The starting design is a 90-residue minibinder that lays a strand and a helix against its target, a CarD-like/TRCF RNAP-interacting domain-containing protein from Anaerolineaceae. All structures and effects described here come from computation, not experiment.

Target sequence: MSKTKEEKSSVMNKGSVNSKNKNDWVVHSYHGVSHIEGIDKKSLNGKEQTFFKMKTTELTYWLPVNSINASHIRKISSISILNKALVEIRKKPKTLGSDFRERKTIIQNGFSDGDIFVKAELIRDLNGRVAQHRDNIYEGKMLDDLKQQFAEEWAIANNCNQKEAQEILNRALITSESKLEMT

Starting binder: DNDDSSIIIRLIQGDDDKSPGKIEIEMFNEKTDFVEIAEIDLSKYTKKERDKLIDRLKFRIFEHLEKYGSIDESGVDEKIKKVVKLIKEN

In silico complex, binder last:
């Protein structure tokens, strides 16, 4: 009775990655959402050390095992925390200011801080600026990177695929942008 | 002054001369005990996709090294140019 319906397998075509055990994932402030692949020994500067082998969507990196609790490494946020971050993203964008060097510093600090709410507010505010000022390539690329990182974290925490996470984020940003048109 | 930091960039050849290789970037600062190794597998990227990869890597590596590596900016620019050249040529 239920065999044929269960065997309508779309597992290979769903686009969902089912290896999402939160304990295997961390967030690196710059490399983003990273999967702990295993442990390797490597010689660096004439000294052998033990590393976690880490993999992101774009690269592989090795993190010393003693650095897993460093300030630039954090756990995946809870669903509750990510939902609160999304509420912040829906709010009206705040100005980032008129001076590019000051905006660049704000963007750099938003990456290095590691706080999900700092990242969320930066995504919101930078999106608002890019929507109104499309002349800065650096800011556009940074926004894309921040959005990808948020969506990757959302996908792991909510056990959904990257495309679904991007759509949720993009809907929140559309809501945020609509508030710029209100007077 | 002691230069306690370094970026070492290596091309790791594939199993034969026709396969794209990997780029290994070793980053460390002895004064701050910063250590990180990154690897970029060029076989994952078409030449068109590499332009996007270069843009993202410039940001991530450059900003990471400035924040954690305490490395002089002019030296970082030369290392980034080397990474870009290796990505485009292999």
């Amino acid at each position: 009775m239920s065999k044929t319906k269960e065997e309508k397998s779309s597992v290979m075509n769903k686009g969902s990655v089912n290896s999402k055990n939160k304990n295997d994932w961390v967030v690196h402030s710059y490399h983003g959402v990273s999967h702990i692949e295993g442990i390797d020994k490597k010689s660096l500067n004439g000294k052998e050390q033990t590393f976690f082998k880490m993999k992101t969507t774009e690269l592989t990196y090795w993190l010393p095992v003693n650095s897993i609790n460093a300030s630039h490494i954090r756990k995946i946020s809870s669903i509750s925390i990510l939902n609160k971050a999304l509420v912040e993203i829906r709010k009206k964008p705040k100005t980032l200011g008129s001076d590019f060097r000051e905006r660049k510093t704000i963007i750099q600090n938003g990456f290095s801080d590691g706080d999900i709410f700092v990242k969320a507010e930066l995504i919101r505010d930078l999106n608002g600026r890019v929507a109104q000022h499309r002349d800065n390539i650096y800011e556009g690329k940074m926004l894309d990177d921040l959005k990808q990182q948020f969506a990757e974290e959302w996908a792991i925490a909510n056990n959904c695929n990257q495309k679904e996470a991007q759509e949720i984020l993009n809907r929140a940003l559309i809501t945020s942008e609509s508030k710029l048109e209100m007077t | 002054d002691n230069d306690d930091s370094s970026i070492i960039i290596r091309l790791i050849q594939g199993d034969d001369d026709k396969s794209p290789g990997k780029i290994e970037i070793e980053m460390f600062n002895e004064k701050t005990d910063f250590v990180e190794i990154a690897e970029i597998d060029l076989s994952k990227y078409t030449k068109k996709e590499r332009d996007k990869l270069i843009d993202r890597l410039k940001f991530r590596i450059f900003e990471h090294l400035e924040k954690y590596g305490s490395i002089d900016e002019s030296g970082v620019d030369e290392k980034i140019k080397k990474v870009v050249k290796l990505i485009k040529e292999n």

The binder's third strand pairs with the target's backbone at Thr60 and Trp62, beside a hydrophobic patch around Leu44 and Phe51. Its first helix runs past the target's Tyr30 and His31 toward Phe111, Met142 and the acidic Glu58 and Asp145. Each design is compared with the baseline, the best one so far.

What does E36T+R60M do to the starting binder? The modelled interaction gets weaker, and no reliable pose emerges. The binder's Glu36 hydrogen-bonds to the target's His28 and His31, while its Arg60 forms salt bridges with Glu58 and Asp145. Threonine is shorter than glutamate and methionine has no charge, so either change could be responsible.

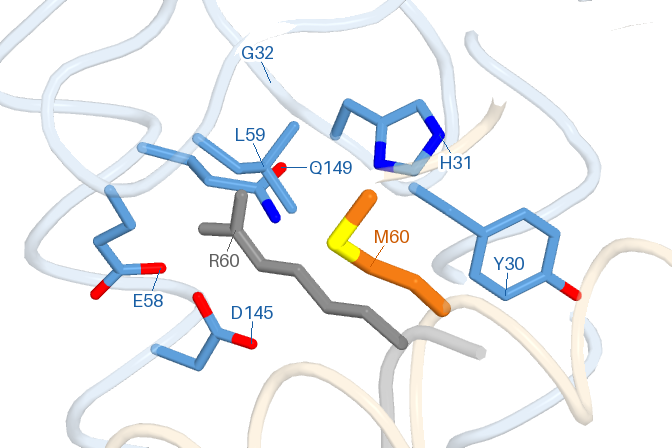
R60M on the earlier pose, with the old side chain in gray, the new one in orange, and target residues including Tyr30, His31, Glu58 and Asp145 in blue. Only one of the repeated predictions is pictured each time, with dashes for its possible hydrogen bonds; a bond that most other predictions lack is treated as absent in the text.

How about I37W+E63L? This pair is predicted to be severely damaging, leaving the binder's placement uncertain. Its Ile37 normally rests against the target's Lys42, Phe51 and Trp62, where tryptophan may be too bulky. Leucine, meanwhile, cannot make the hydrogen bond that the binder's Glu63 forms with the target's Gln108.

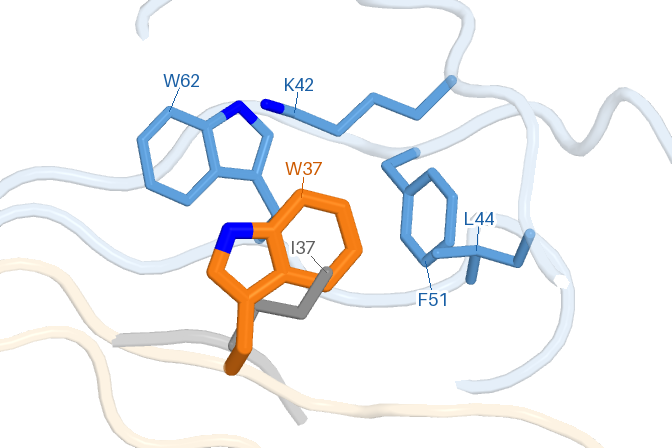
I37W with the target's Lys42, Leu44, Phe51 and Trp62.

What happens with E36R alone? It is computed to be unfavorable, and the binder adopts a different pose. Arg36 gives up glutamate's hydrogen bonds to the target's histidines. It instead pairs its backbone with the target's Thr60, lies against Trp62 and comes near the like-charged Lys42. The acid probably helps set how the strands line up.

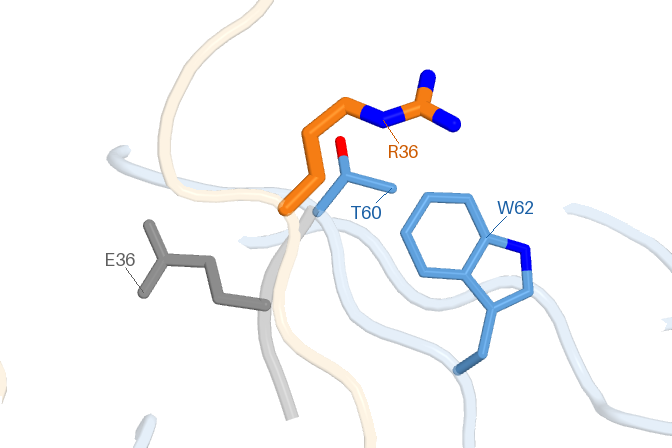
E36R by the target's Thr60 and Trp62, with the old binder overlaid on the new pose.

Does shortening an acid with E26D matter? The modelled interaction weakens. Glu26, on the binder's second strand, leans on the target's Leu44, which aspartate only grazes. Other contacts come and go, but with the charge unchanged, lost reach is a plausible cause.

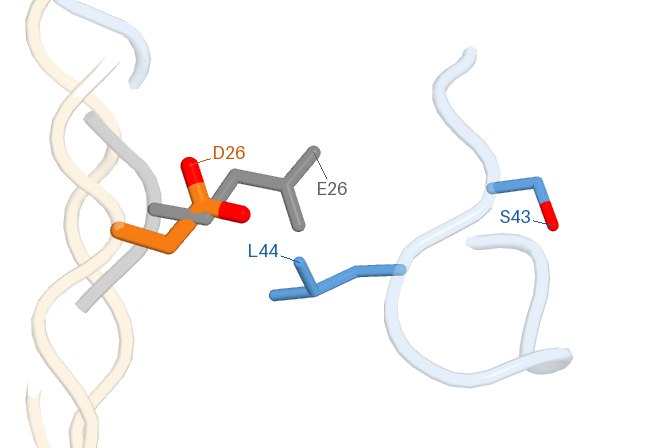
E26D beside the target's Ser43 and Leu44.

How does the helix respond to R56K+F59M? The pair is predicted to be tolerated, with no clear gain, and is not kept. The binder's Lys56 retains arginine's salt bridge to the target's Glu58 and adds Asp145, but drops the hydrogen bond to Gln148. Met59, like the phenylalanine it replaces, sits against the target's Phe111 and Met142, and it also reaches Tyr30 and Gln108. Preserving both charge and hydrophobicity may explain the even result.

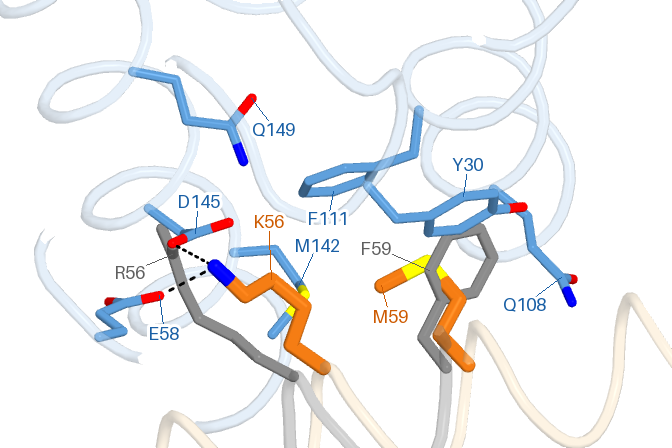
R56K+F59M near the target's Glu58, Phe111, Met142 and Asp145, with the old binder overlaid on the new pose.

What does I37T do to the strand? It is computed to be unfavorable, and the pose becomes doubtful. Threonine is branched like isoleucine but smaller and polar, so it probably fills the space by the target's Phe51 and Trp62 less well.

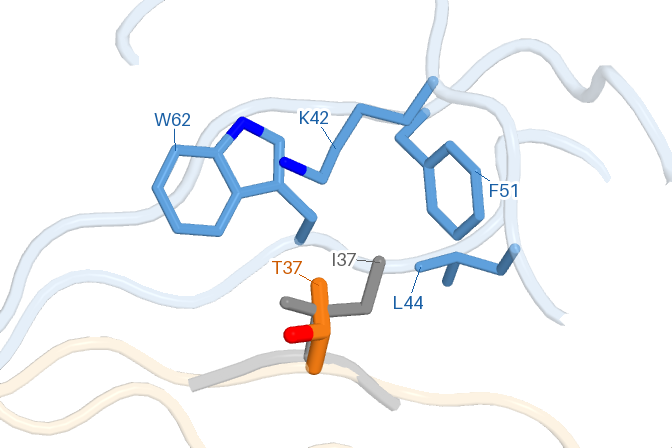
I37T with the target's Lys42, Leu44, Phe51 and Trp62.

And V35I+A38I, on either side of that position? The modelled interaction gets stronger, and this design becomes the baseline. The binder's Ile35 keeps valine's contacts with the target's Leu44 and Phe51 and extends to Pro64. Where Ala38 hardly met the target, Ile38 packs against His31 and Leu59. Isoleucine suits a strand and adds hydrophobic surface, though the two contributions cannot be separated.

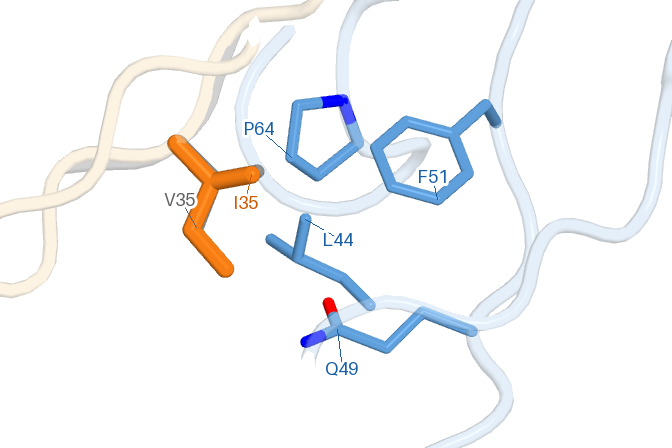
V35I among the target's Leu44, Gln49, Phe51 and Pro64.

Does lengthening an acid with D55E make a difference? The modelled interaction is essentially unchanged, so the baseline stays. The binder's Glu55 still touches the target's Lys141 but lacks aspartate's salt bridge to it, suggesting that this bridge is not decisive.

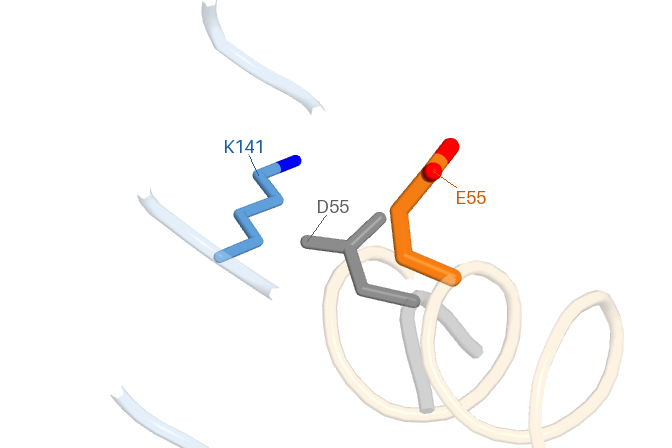
D55E next to the target's Lys141.

What comes of K44W, in a binder loop? The change is predicted to be damaging. It removes a positive charge near the target's Lys55, and the tryptophan settles against the target's Lys3. However, the binder's Arg60 loses its salt bridges to Glu58 and Asp145, and its Arg56 loses the bond to Gln148. These distant losses may outweigh any local relief.

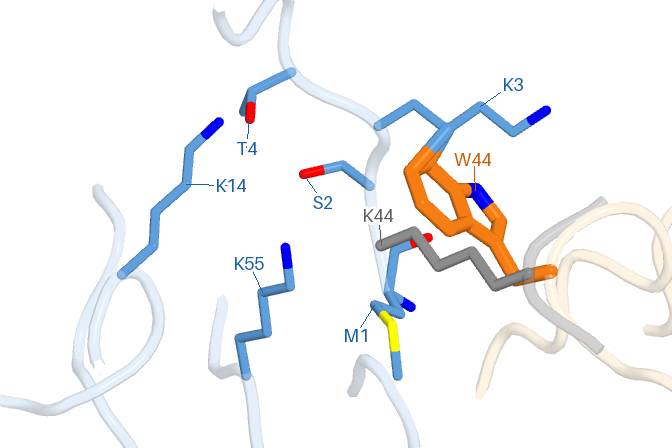
K44W with target residues including Lys3 and Lys55.

How does E36K+K67R fare? The modelled interaction gets much weaker, with no dependable pose. In this baseline, the binder's Glu36 hydrogen-bonds to the target's His28, His31 and His72, whereas its Lys67 only brushes Tyr30. Reversing the charge among the histidines is the likelier culprit, given the earlier result with arginine there.

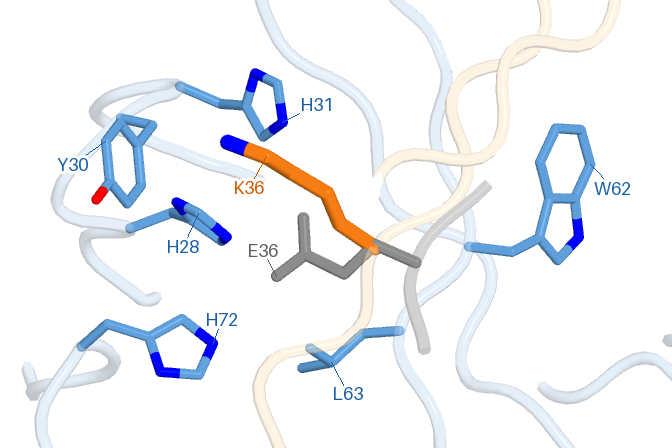
E36K with target residues including His28, His31 and His72.

What about E36A+R56H? This design is computed to be strongly unfavorable, and its pose is unresolved. Alanine cannot hydrogen-bond to the target's histidines. At binder position 56, a shorter, mostly neutral histidine is unlikely to reproduce arginine's salt bridges to the target's Glu58 and Asp145. Both losses may count.

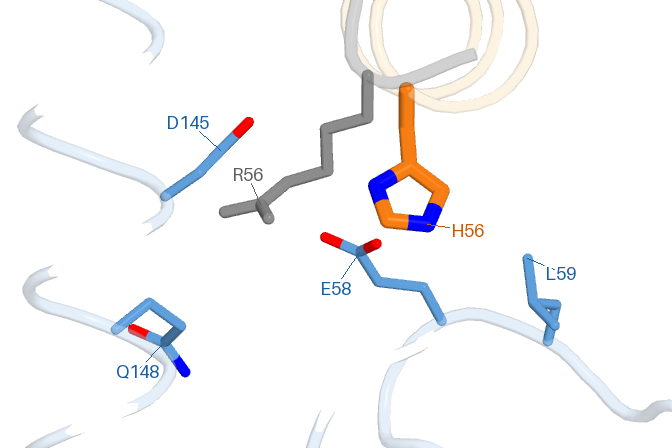
R56H with the target's Glu58, Leu59, Asp145 and Gln148.

What is the effect of H64W on the helix? The modelled interaction becomes weaker. The binder's His64 touches the target's His28 and Tyr30, but tryptophan keeps only Tyr30, and the binder's Tyr68 loses contact with the target's His72. The large, rigid ring may fit awkwardly here.

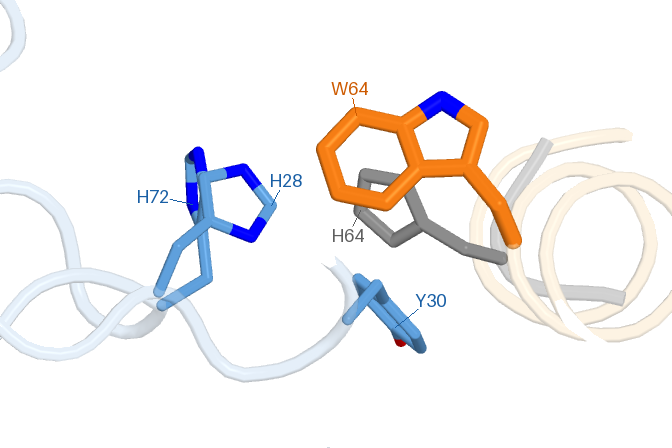
H64W near the target's His28, Tyr30 and His72.

Where does E66K+K67R lead? The pair is predicted to be advantageous and joins the baseline. Local contacts do not explain why: binder position 66 has no lasting target contact before or after, and position 67 merely goes from grazing the target's Tyr30 to grazing Ser71. The pose shifts, with the binder's Phe34 moving onto the target's Leu44 and Phe51 as its Ile35 leaves them.

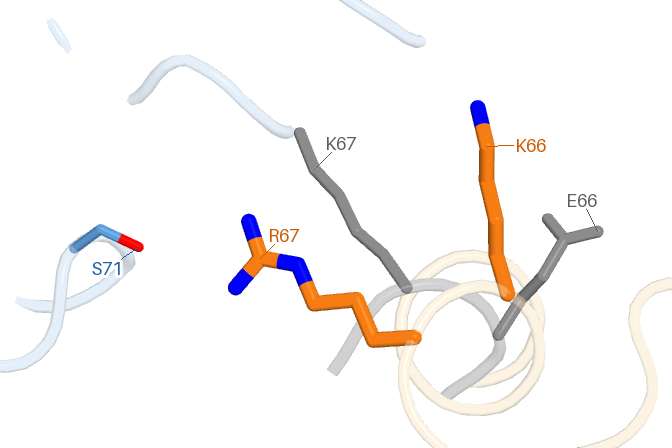
E66K+K67R and the target's Ser71, with the old binder overlaid on the new pose.

How does T32M+R56D compare? It is computed to be unfavorable. The binder's Thr32 scarcely reaches the target's Leu44, and methionine finds no stable partner. Asp56 replaces arginine's salt bridges with a negative charge close to the target's Glu58 and Asp145, so repulsion is the more likely explanation.

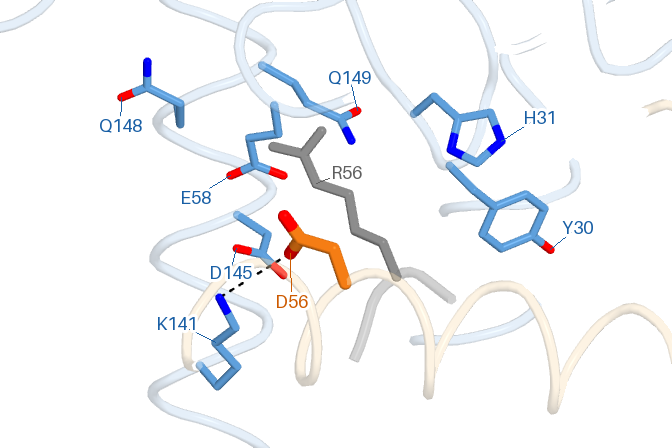
R56D with target residues including Glu58 and Asp145.

What does H64M do at the position where tryptophan was tried? The modelled interaction strengthens, and the change is kept. In the shifted baseline, the binder's His64 has no steady contact, whereas Met64 packs against the target's Tyr30 and His31. The pose moves again, returning the binder's Ile35 to the target's Phe51 and bringing its Phe34 to His72. A flexible hydrophobic chain may fit better than a ring, although tryptophan was tested on a different baseline.

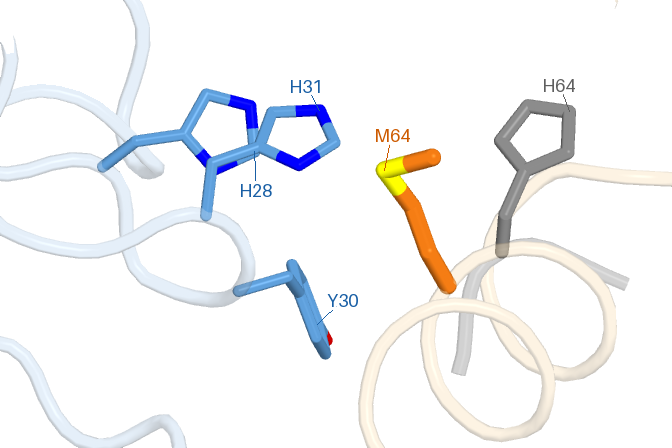
H64M by the target's His28, Tyr30 and His31, with the old binder overlaid on the new pose.

The best design overall is V35I+A38I+H64M+E66K+K67R. Its modelled interaction is far stronger than the starting one, and its interface is predicted with confidence.

Final binder: DNDDSSIIIRLIQGDDDKSPGKIEIEMFNEKTDFIEIIEIDLSKYTKKERDKLIDRLKFRIFEMLKRYGSIDESGVDEKIKKVVKLIKEN

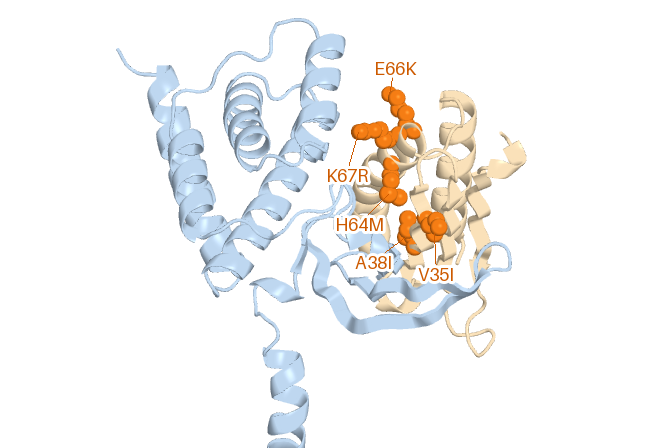
The final complex, with the target in pale blue, the binder in pale orange and the changed side chains as orange spheres.

For this target, the predictions favor a paired strand with isoleucines at binder positions 35, 37 and 38, and glutamate at 36 facing the target's histidines. Glutamate also beats aspartate at binder position 26, beside the target's Leu44. On the helix, they favor positive side chains at 56 and 60 against the target's Glu58 and Asp145, a hydrophobic one at 59 against Phe111 and Met142, and methionine at 64 against Tyr30 and His31. The binder's Lys66 and Arg67 help as a pair, for unclear reasons.

The predictions argue against replacing the binder's Glu36, putting an acid at 56, making 37 polar or very bulky, and placing tryptophan at 44 or 64. The lessons for 56, 60 and bulk at 37 rest on combined changes, so they are less certain.